# A minibinder for the helical face of a copper-sensitive operon repressor

The binder covered a mostly helical surface of the copper-sensitive operon repressor from Actinomycetes. Leucine, methionine and aromatic side chains formed its middle, with basic residues at one end and, at the other, acidic residues and a loop with exposed backbone.

Target sequence: MYLPQGSGPVTQLDPDAVRPSVLRLKRASGQLNAVIRMLEAGRECEDVITQIAAVSKAIDRAGYSIIAHGMRTCLLDDPTGESIDTQKLEKLFLSLS

Starting binder, 83 residues: NEEKEEEDKALEKKAAKIIKEAEEILEKAKESGDEDVKMREGKKAFKMLLRALREAQEKGNKKAYRALKNALIKVLEEAFPLN

Structure prediction before any mutation:
Amino acid sequence: MYLPQGSGPVTQLDPDAVRPSVLRLKRASGQLNAVIRMLEAGRECEDVITQIAAVSKAIDRAGYSIIAHGMRTCLLDDPTGESIDTQKLEKLFLSLS
Amino acid sequence: NEEKEEEDKALEKKAAKIIKEAEEILEKAKESGDEDVKMREGKKAFKMLLRALREAQEKGNKKAYRALKNALIKVLEEAFPLN
């Protein structure tokens, strides 16, 4: 039974696979900067809060897509299901809830 | 032994019920056409399946584990797509 240390499925994400999530995060970052400028300019509270909610949703969506991709990869790479740390997977998922 | 065999059968039945419930939850969410509903219900289905998967792993029930793993992969693909 071979289980190499430091080479588990949680060590590295494939940059090409997560590129759509990077794009979502880049857009959310731009939106957040816009919110900061709105606050500095004294824009109305309702306008600012609406944009904060949109940024929060974009970040959540990116996070769940990244976690789901990593989990799917781990589950597919372990056909016997004997090496997967299901407690760790649950902890990662719950960290965004 | 006989006690373990009965426990394994009960766990396999429980897993099948949980899989069916999770599939129904996700199917109804997909029918809504609402991305927020799909994400919320996908999280629910994922939590149900992952907790069951952990129990099957802890109890050493490979049949239940494989069925739950397949269902979990499907939920991850459908509820949280990269695109």

Every structure and outcome described here was computed, and none was measured.

The binder's second helix ran from target Lys57 and Arg61, across target Phe93, to target Thr86 and Glu90. Its third helix returned past target Leu75 and Met71, ending in a tail beside target Ser65. Each mutant was compared with its parent, the best design up to that point. Residues belong to the binder unless marked as the target's.

## The basic end and the hydrophobic middle

The first mutant had histidine in place of Met39, and predicted binding held. Methionine had rested against target Arg61. Histidine kept that contact, reached target Tyr64 and hydrogen-bonded to target Asp60. The new bond may only have repaid the cost of taking polar groups out of water. The parent was kept.

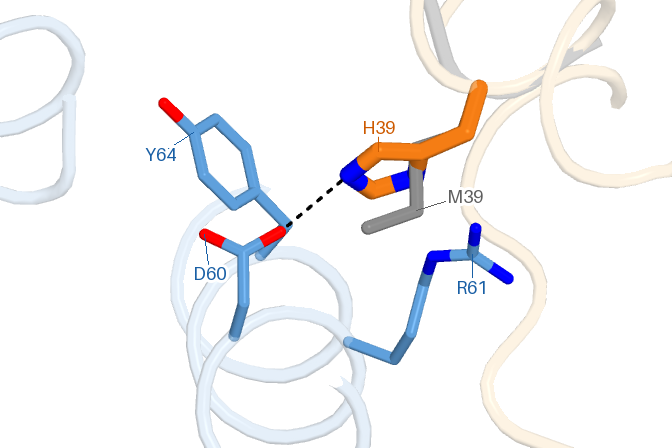
Histidine (orange) in place of Met39 (gray), with target Asp60, Arg61 and Tyr64 (blue). In every panel, a dashed line is a polar contact in that particular model; the text goes by what most predictions agree on, which may be fewer bonds.

With proline in place of Asp36, glutamate in place of Lys43 and aspartate in place of Leu76, expected affinity fell sharply. The original residues had, respectively, formed a salt bridge with target Lys57, lain along target Tyr64 and Phe93, and nestled among target Ala68, Met71 and Arg72. The mutant could not be placed reliably on the target and was dropped. Burying a charge or disturbing a helix with proline could each have contributed.

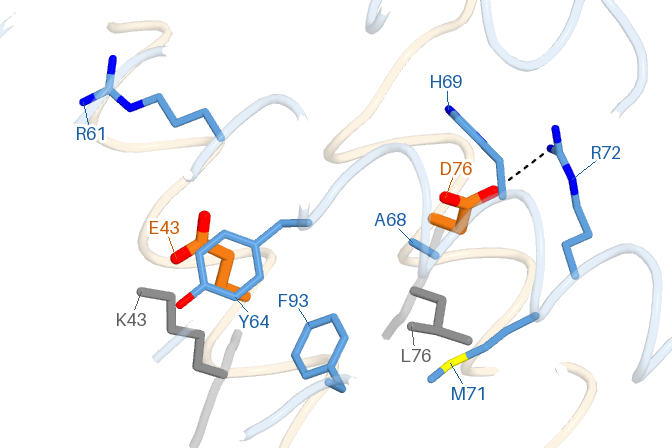
Aspartate in place of Leu76 and glutamate in place of Lys43, near target Tyr64, Ala68, Met71, Arg72 and Phe93.

## The target loop and its flanking helices

All told, the mutant with arginine in place of both Lys62 and Lys69 was predicted to bind more strongly, and it became the parent. Position 62 kept its salt bridge to target Glu82. Lys69 had hydrogen-bonded to the backbone of target Leu75, Asp78 and Pro79; arginine kept the bond to target Leu75 and lay against both that residue and target Pro79. Its broad, flat tip may have fitted this helix end better, though neither substitution was tested alone.

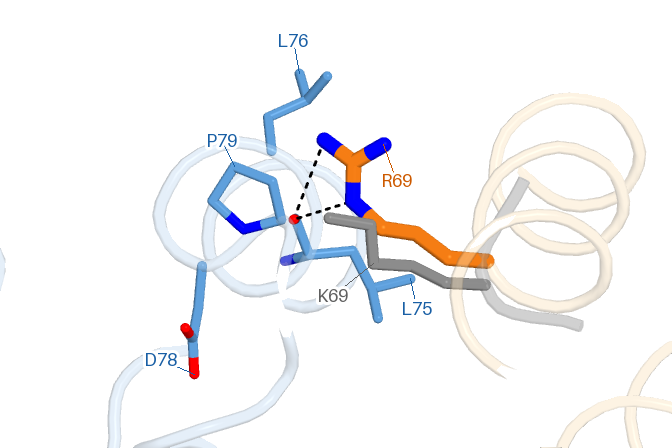
Arginine in place of Lys69, with target Leu75, Leu76, Asp78 and Pro79.

Computed affinity with serine in place of Glu35, histidine in place of Lys47 and phenylalanine in place of Leu76 was reduced. Serine gained a hydrogen bond to target Arg61. Histidine bonded to target Glu90 and pressed on target Phe93 and Leu94, which lysine had only grazed. Phenylalanine added target Leu75 to leucine's contacts, while neighboring Ile73 lost target Arg72. The ring may have crowded the middle, but the contacts did not clearly explain the decline. The parent stayed.

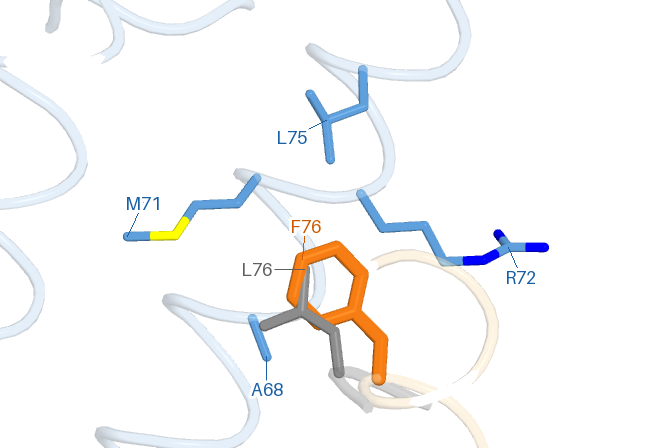
Phenylalanine in place of Leu76, with target Ala68, Met71, Arg72 and Leu75.

Taken on its own, threonine in place of Glu58 appeared neutral for predicted binding. Neither side chain made lasting contact with the target, and the substitution was not kept.

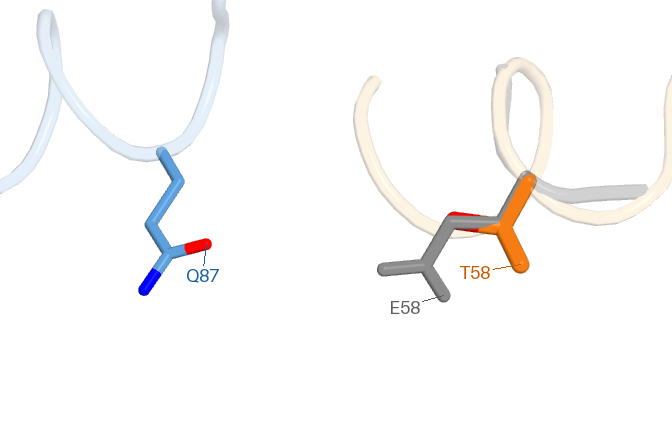
Threonine in place of Glu58, with target Gln87.

The next mutant had leucine in place of Lys47, and modelled binding improved. Where lysine had skimmed target Phe93 and Leu94, leucine settled against both, probably because a nonpolar side chain suited this greasy patch. Nearby, Leu50 gained contact with target Leu89, and Arg51 formed a salt bridge with target Glu90. This mutant became the parent.

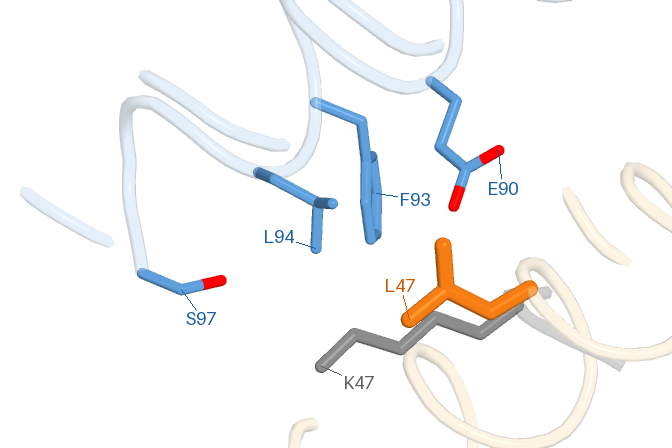
Leucine in place of Lys47, with target Glu90, Phe93, Leu94 and Ser97.

## The third helix and the tail

With isoleucine in place of both Arg69 and Phe80, and tryptophan in place of Leu82, expected affinity dropped steeply. Ile69 still touched target Leu75 but could not bond to its backbone. Phe80 had sat among target Tyr64, Ala68 and Phe93, whereas isoleucine only brushed target Ser65 and Ala68. Tryptophan gave up leucine's hold on target Ser65 and His69 and scarcely reached target Arg24. Any of these losses could have mattered, and the mutant was discarded.

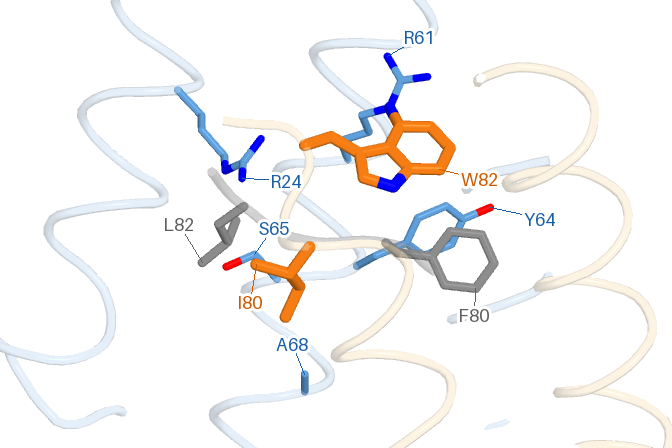
Tryptophan in place of Leu82 and isoleucine in place of Phe80, with the old binder laid onto the new pose beside target Arg24, Tyr64, Ser65 and Ala68.

Overall, the mutant with aspartate in place of Glu23, lysine in place of Arg62 and alanine in place of Glu77 was predicted to bind much like its parent, which stayed. Position 23 lay outside the interface. Lys62 lost the salt bridge to target Glu82, and Ala77 lost the one to target Arg72 while still touching that residue. Both bridges therefore seemed dispensable, as charge pairs exposed to water often are.

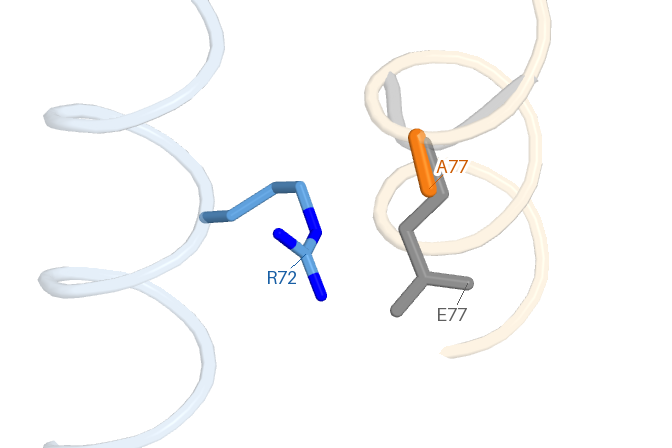
Alanine in place of Glu77, with target Arg72.

## Both ends and the contacts between them

Predicted affinity with aspartate in place of Glu35, isoleucine in place of Leu50 and alanine in place of Glu77 was improved, and all three were carried forward. Asp35 formed a salt bridge with target Arg61, where glutamate had made no stable contact. Ile50 kept leucine's contacts with target Thr86, Leu89 and Glu90, and Ala77 again gave up its salt bridge. Leu53 gained target Thr86, while Leu47 lost target Phe93. The new charge pair or a better fit at position 50 could have helped, but neither was isolated.

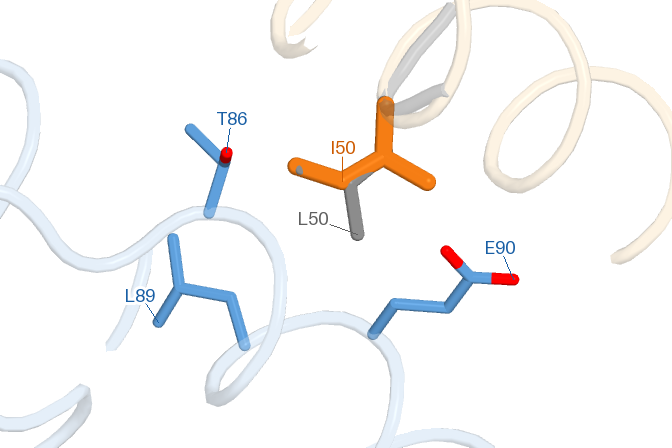
Isoleucine in place of Leu50, with target Thr86, Leu89 and Glu90.

By itself, methionine in place of Arg69 strongly disfavored computed binding and was rejected. It stayed against target Leu75 but lost the backbone hydrogen bond and the contact with target Pro79. Around it, Leu72 parted from target Leu75, Tyr65 left target Thr80, and the backbone bond to target Gly81 passed from Gln57 to Tyr65. This helix end apparently needed a hydrogen-bond donor, which arginine and lysine had supplied and methionine and isoleucine could not.

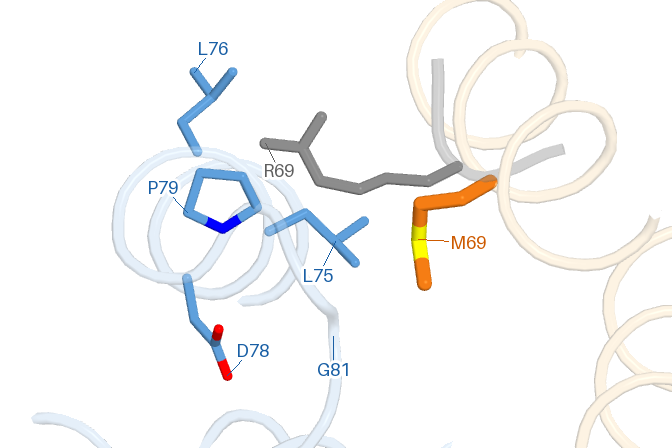
Methionine in place of Arg69, with target Leu75, Leu76, Asp78, Pro79 and Gly81.

Another mutant had tryptophan in place of Phe46 and valine in place of Leu82, and predicted binding worsened. Tryptophan kept target Phe93 but lost target Met71, and the shorter valine kept target His69 but lost target Ser65. The hydrogen bond from Lys43 to target Tyr64 also disappeared. Too much bulk in the middle or too little reach in the tail may have been responsible. Neither substitution was kept.

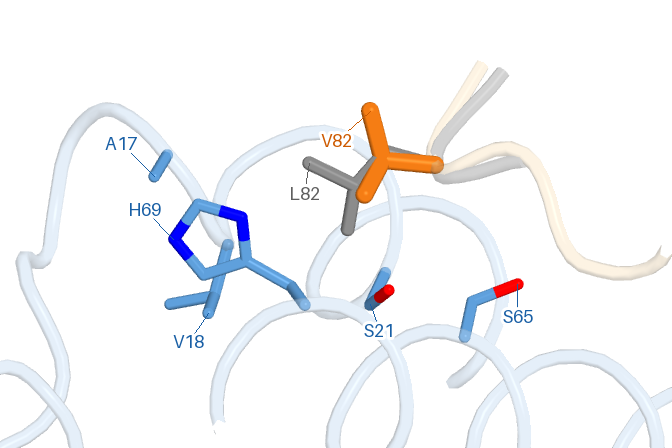
Valine in place of Leu82, with target Ala17, Val18, Ser21, Ser65 and His69.

When histidine in place of Met39 was tried on this later parent, expected affinity stayed put. Methionine already touched target Arg61 and Tyr64, and histidine added hydrogen bonds to target Asp60 and Arg61. Asp36 gained a salt bridge to target Arg61, but bonds from Lys43 to target Tyr64 and from the Asn83 backbone to target Arg61 were lost. The exchange seemed even, and methionine remained.

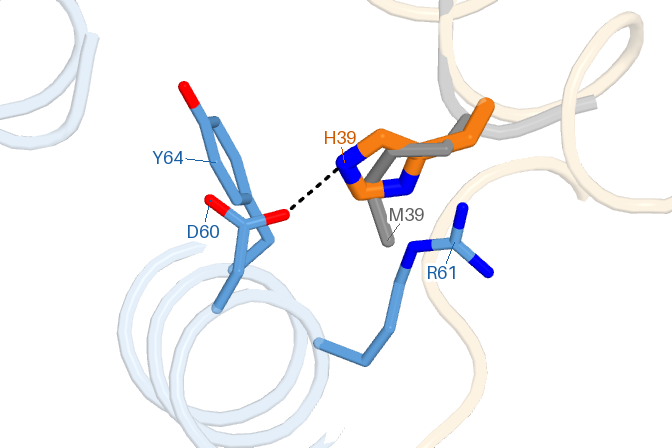
Histidine in place of Met39, with target Asp60, Arg61 and Tyr64.

## The acidic end and the loop

All told, the mutant with threonine in place of Asp36 and aspartate in place of Arg54 was modelled to bind about as well as the parent, which was retained. Threonine lost the salt bridge to target Lys57. Aspartate lost arginine's bridge to target Glu90 and contact with target Gln87, but hydrogen-bonded to target Thr86. Either those bridges contributed little or the new bond compensated.

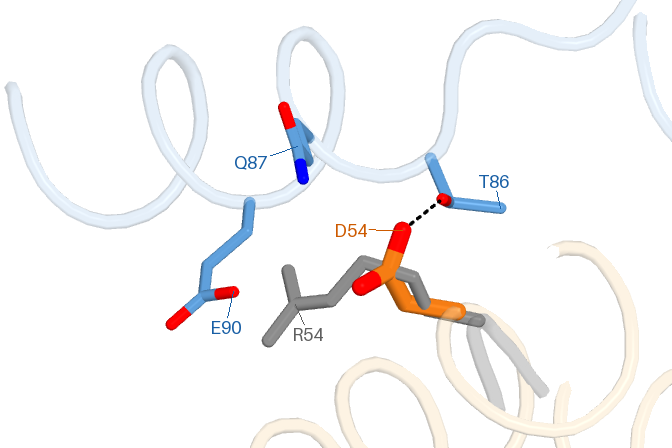
Aspartate in place of Arg54, with target Thr86, Gln87 and Glu90.

Computed affinity with glutamine in place of Glu58 was essentially unchanged. Like glutamate and threonine, glutamine found no steady partner on the target, and the parent stood.

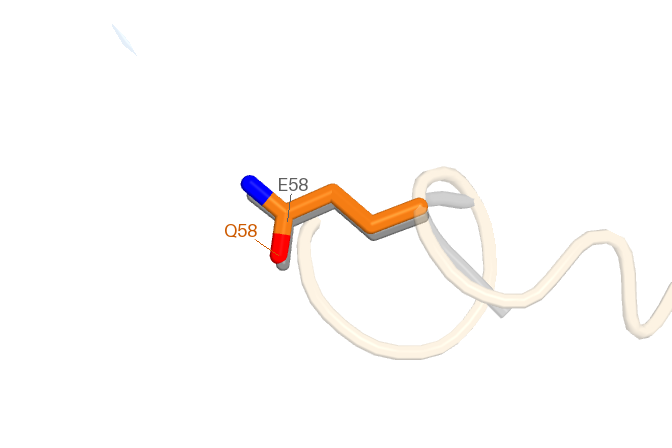
Glutamine in place of Glu58, with no target residue near enough to draw.

Taken together, tyrosine in place of Arg54, glutamine in place of Tyr65 and phenylalanine in place of Ile73 heavily disfavored predicted binding. Tyr54 kept only target Gln87. Tyr65 had covered target Thr80 and Gly81, whereas glutamine hardly reached the latter. Phe73 traded target Leu75 and Leu76 for target Arg72. Arg69 also lost its backbone bond, and Leu72 its contact with target Leu75, suggesting that the grip on this whole corner had loosened. The mutant was dropped.

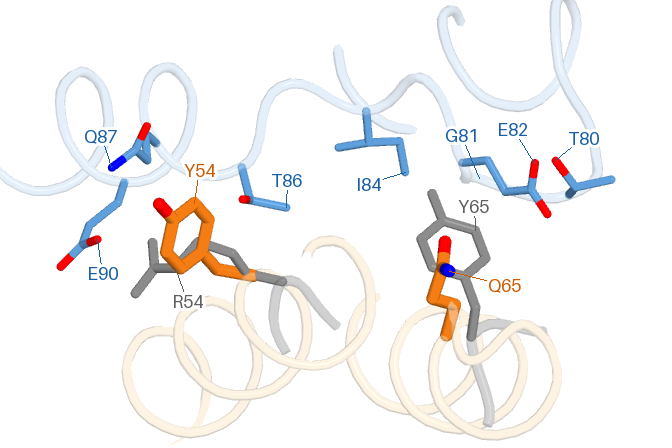
Tyrosine in place of Arg54 and glutamine in place of Tyr65, with target Thr80, Gly81, Thr86, Gln87 and Glu90.

The next mutant had glutamine in place of Tyr65 and arginine in place of Ala77, and modelled binding worsened. Glutamine left target Thr80 and Gly81 for target Glu82. Arg77 made only glancing contact with target Arg72, where alanine had fitted closely. New bonds from Lys43, Gln57 and Arg69 to the target backbone did not make up the difference. Loss of the aromatic ring and repulsion between the arginines were both plausible causes. The parent stayed.

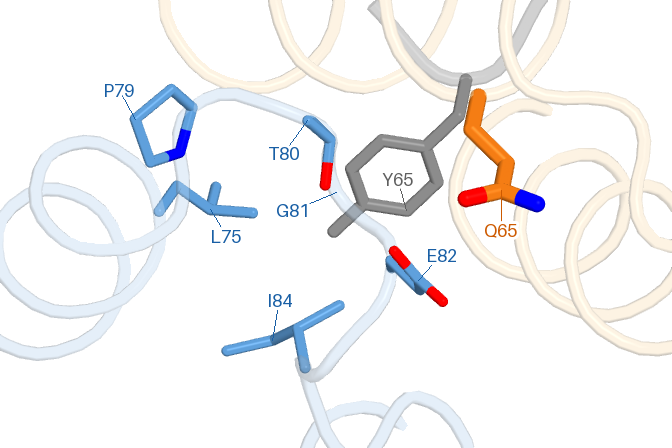
Glutamine in place of Tyr65, with target Pro79, Thr80, Gly81 and Glu82.

## Along the second helix

With serine in place of Arg54, expected affinity held steady. Serine exchanged arginine's contacts with target Thr86, Gln87 and Glu90 for a hydrogen bond to target Thr86. As with aspartate, a small polar residue seemed sufficient here, although arginine was retained.

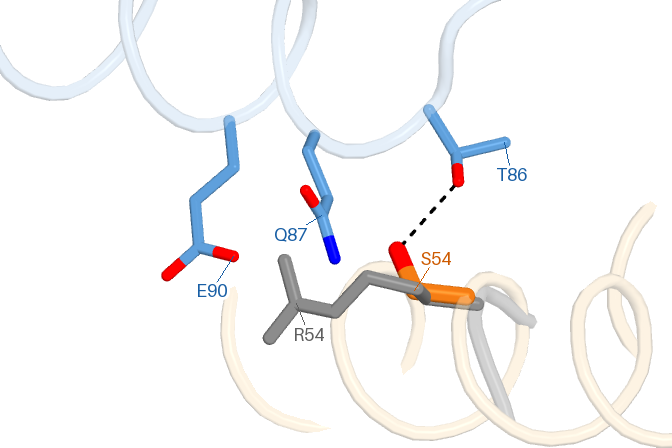
Serine in place of Arg54, with target Thr86, Gln87 and Glu90.

On its own, valine in place of Phe46 appeared neutral for computed binding and was not adopted. Valine kept target Phe93 and lost target Met71, but Ile50 left target Leu89 and picked up both. That neighbor may have covered the surface vacated by the ring.

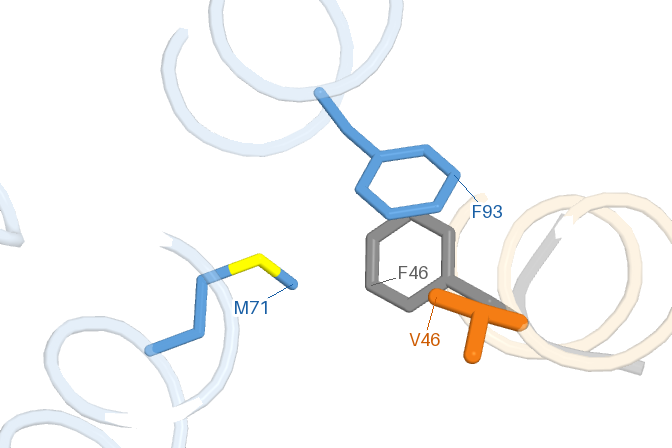
Valine in place of Phe46, with target Met71 and Phe93.

## The whole interface

The best design carried aspartate in place of Glu35, leucine in place of Lys47, isoleucine in place of Leu50, arginine in place of Lys62 and Lys69, and alanine in place of Glu77. It was predicted to bind far better than the starting design, with a confidently modelled interface.

Final sequence: NEEKEEEDKALEKKAAKIIKEAEEILEKAKESGDDDVKMREGKKAFLMLIRALREAQEKGNRKAYRALRNALIKVLAEAFPLN

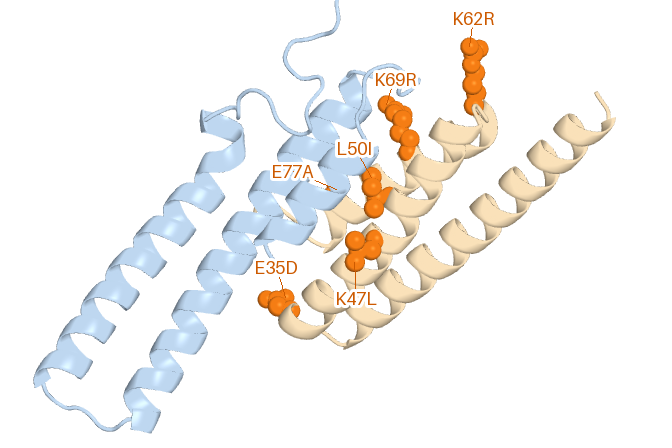
The final complex, with the target pale blue, the binder pale orange and side chains that differ from the start as orange spheres.

The predictions most clearly favored a long hydrogen-bond donor, such as arginine, at position 69 to reach the backbone of target Leu75, and leucine at position 47 beside target Phe93 and Leu94. Evidence from combined substitutions also supported an aromatic Tyr65 over the target loop, aliphatic Ile73 and Leu76 in the middle, and Phe80 and Leu82 in the tail. Asp35, facing target Arg61, and Ile50 belonged to a favorable combination. Position 46 accepted phenylalanine or valine, and positions 36, 39, 54, 58 and 62 tolerated some change.

The predictions disfavored a nonpolar residue at position 69. Less certainly, they argued against charge or extra bulk at 76, larger rings at 46, 73 or 82, smaller side chains in the tail, and arginine opposite target Arg72. Adding polar contacts did not reliably help; the favored designs covered the hydrophobic middle and kept their hold beside the target loop.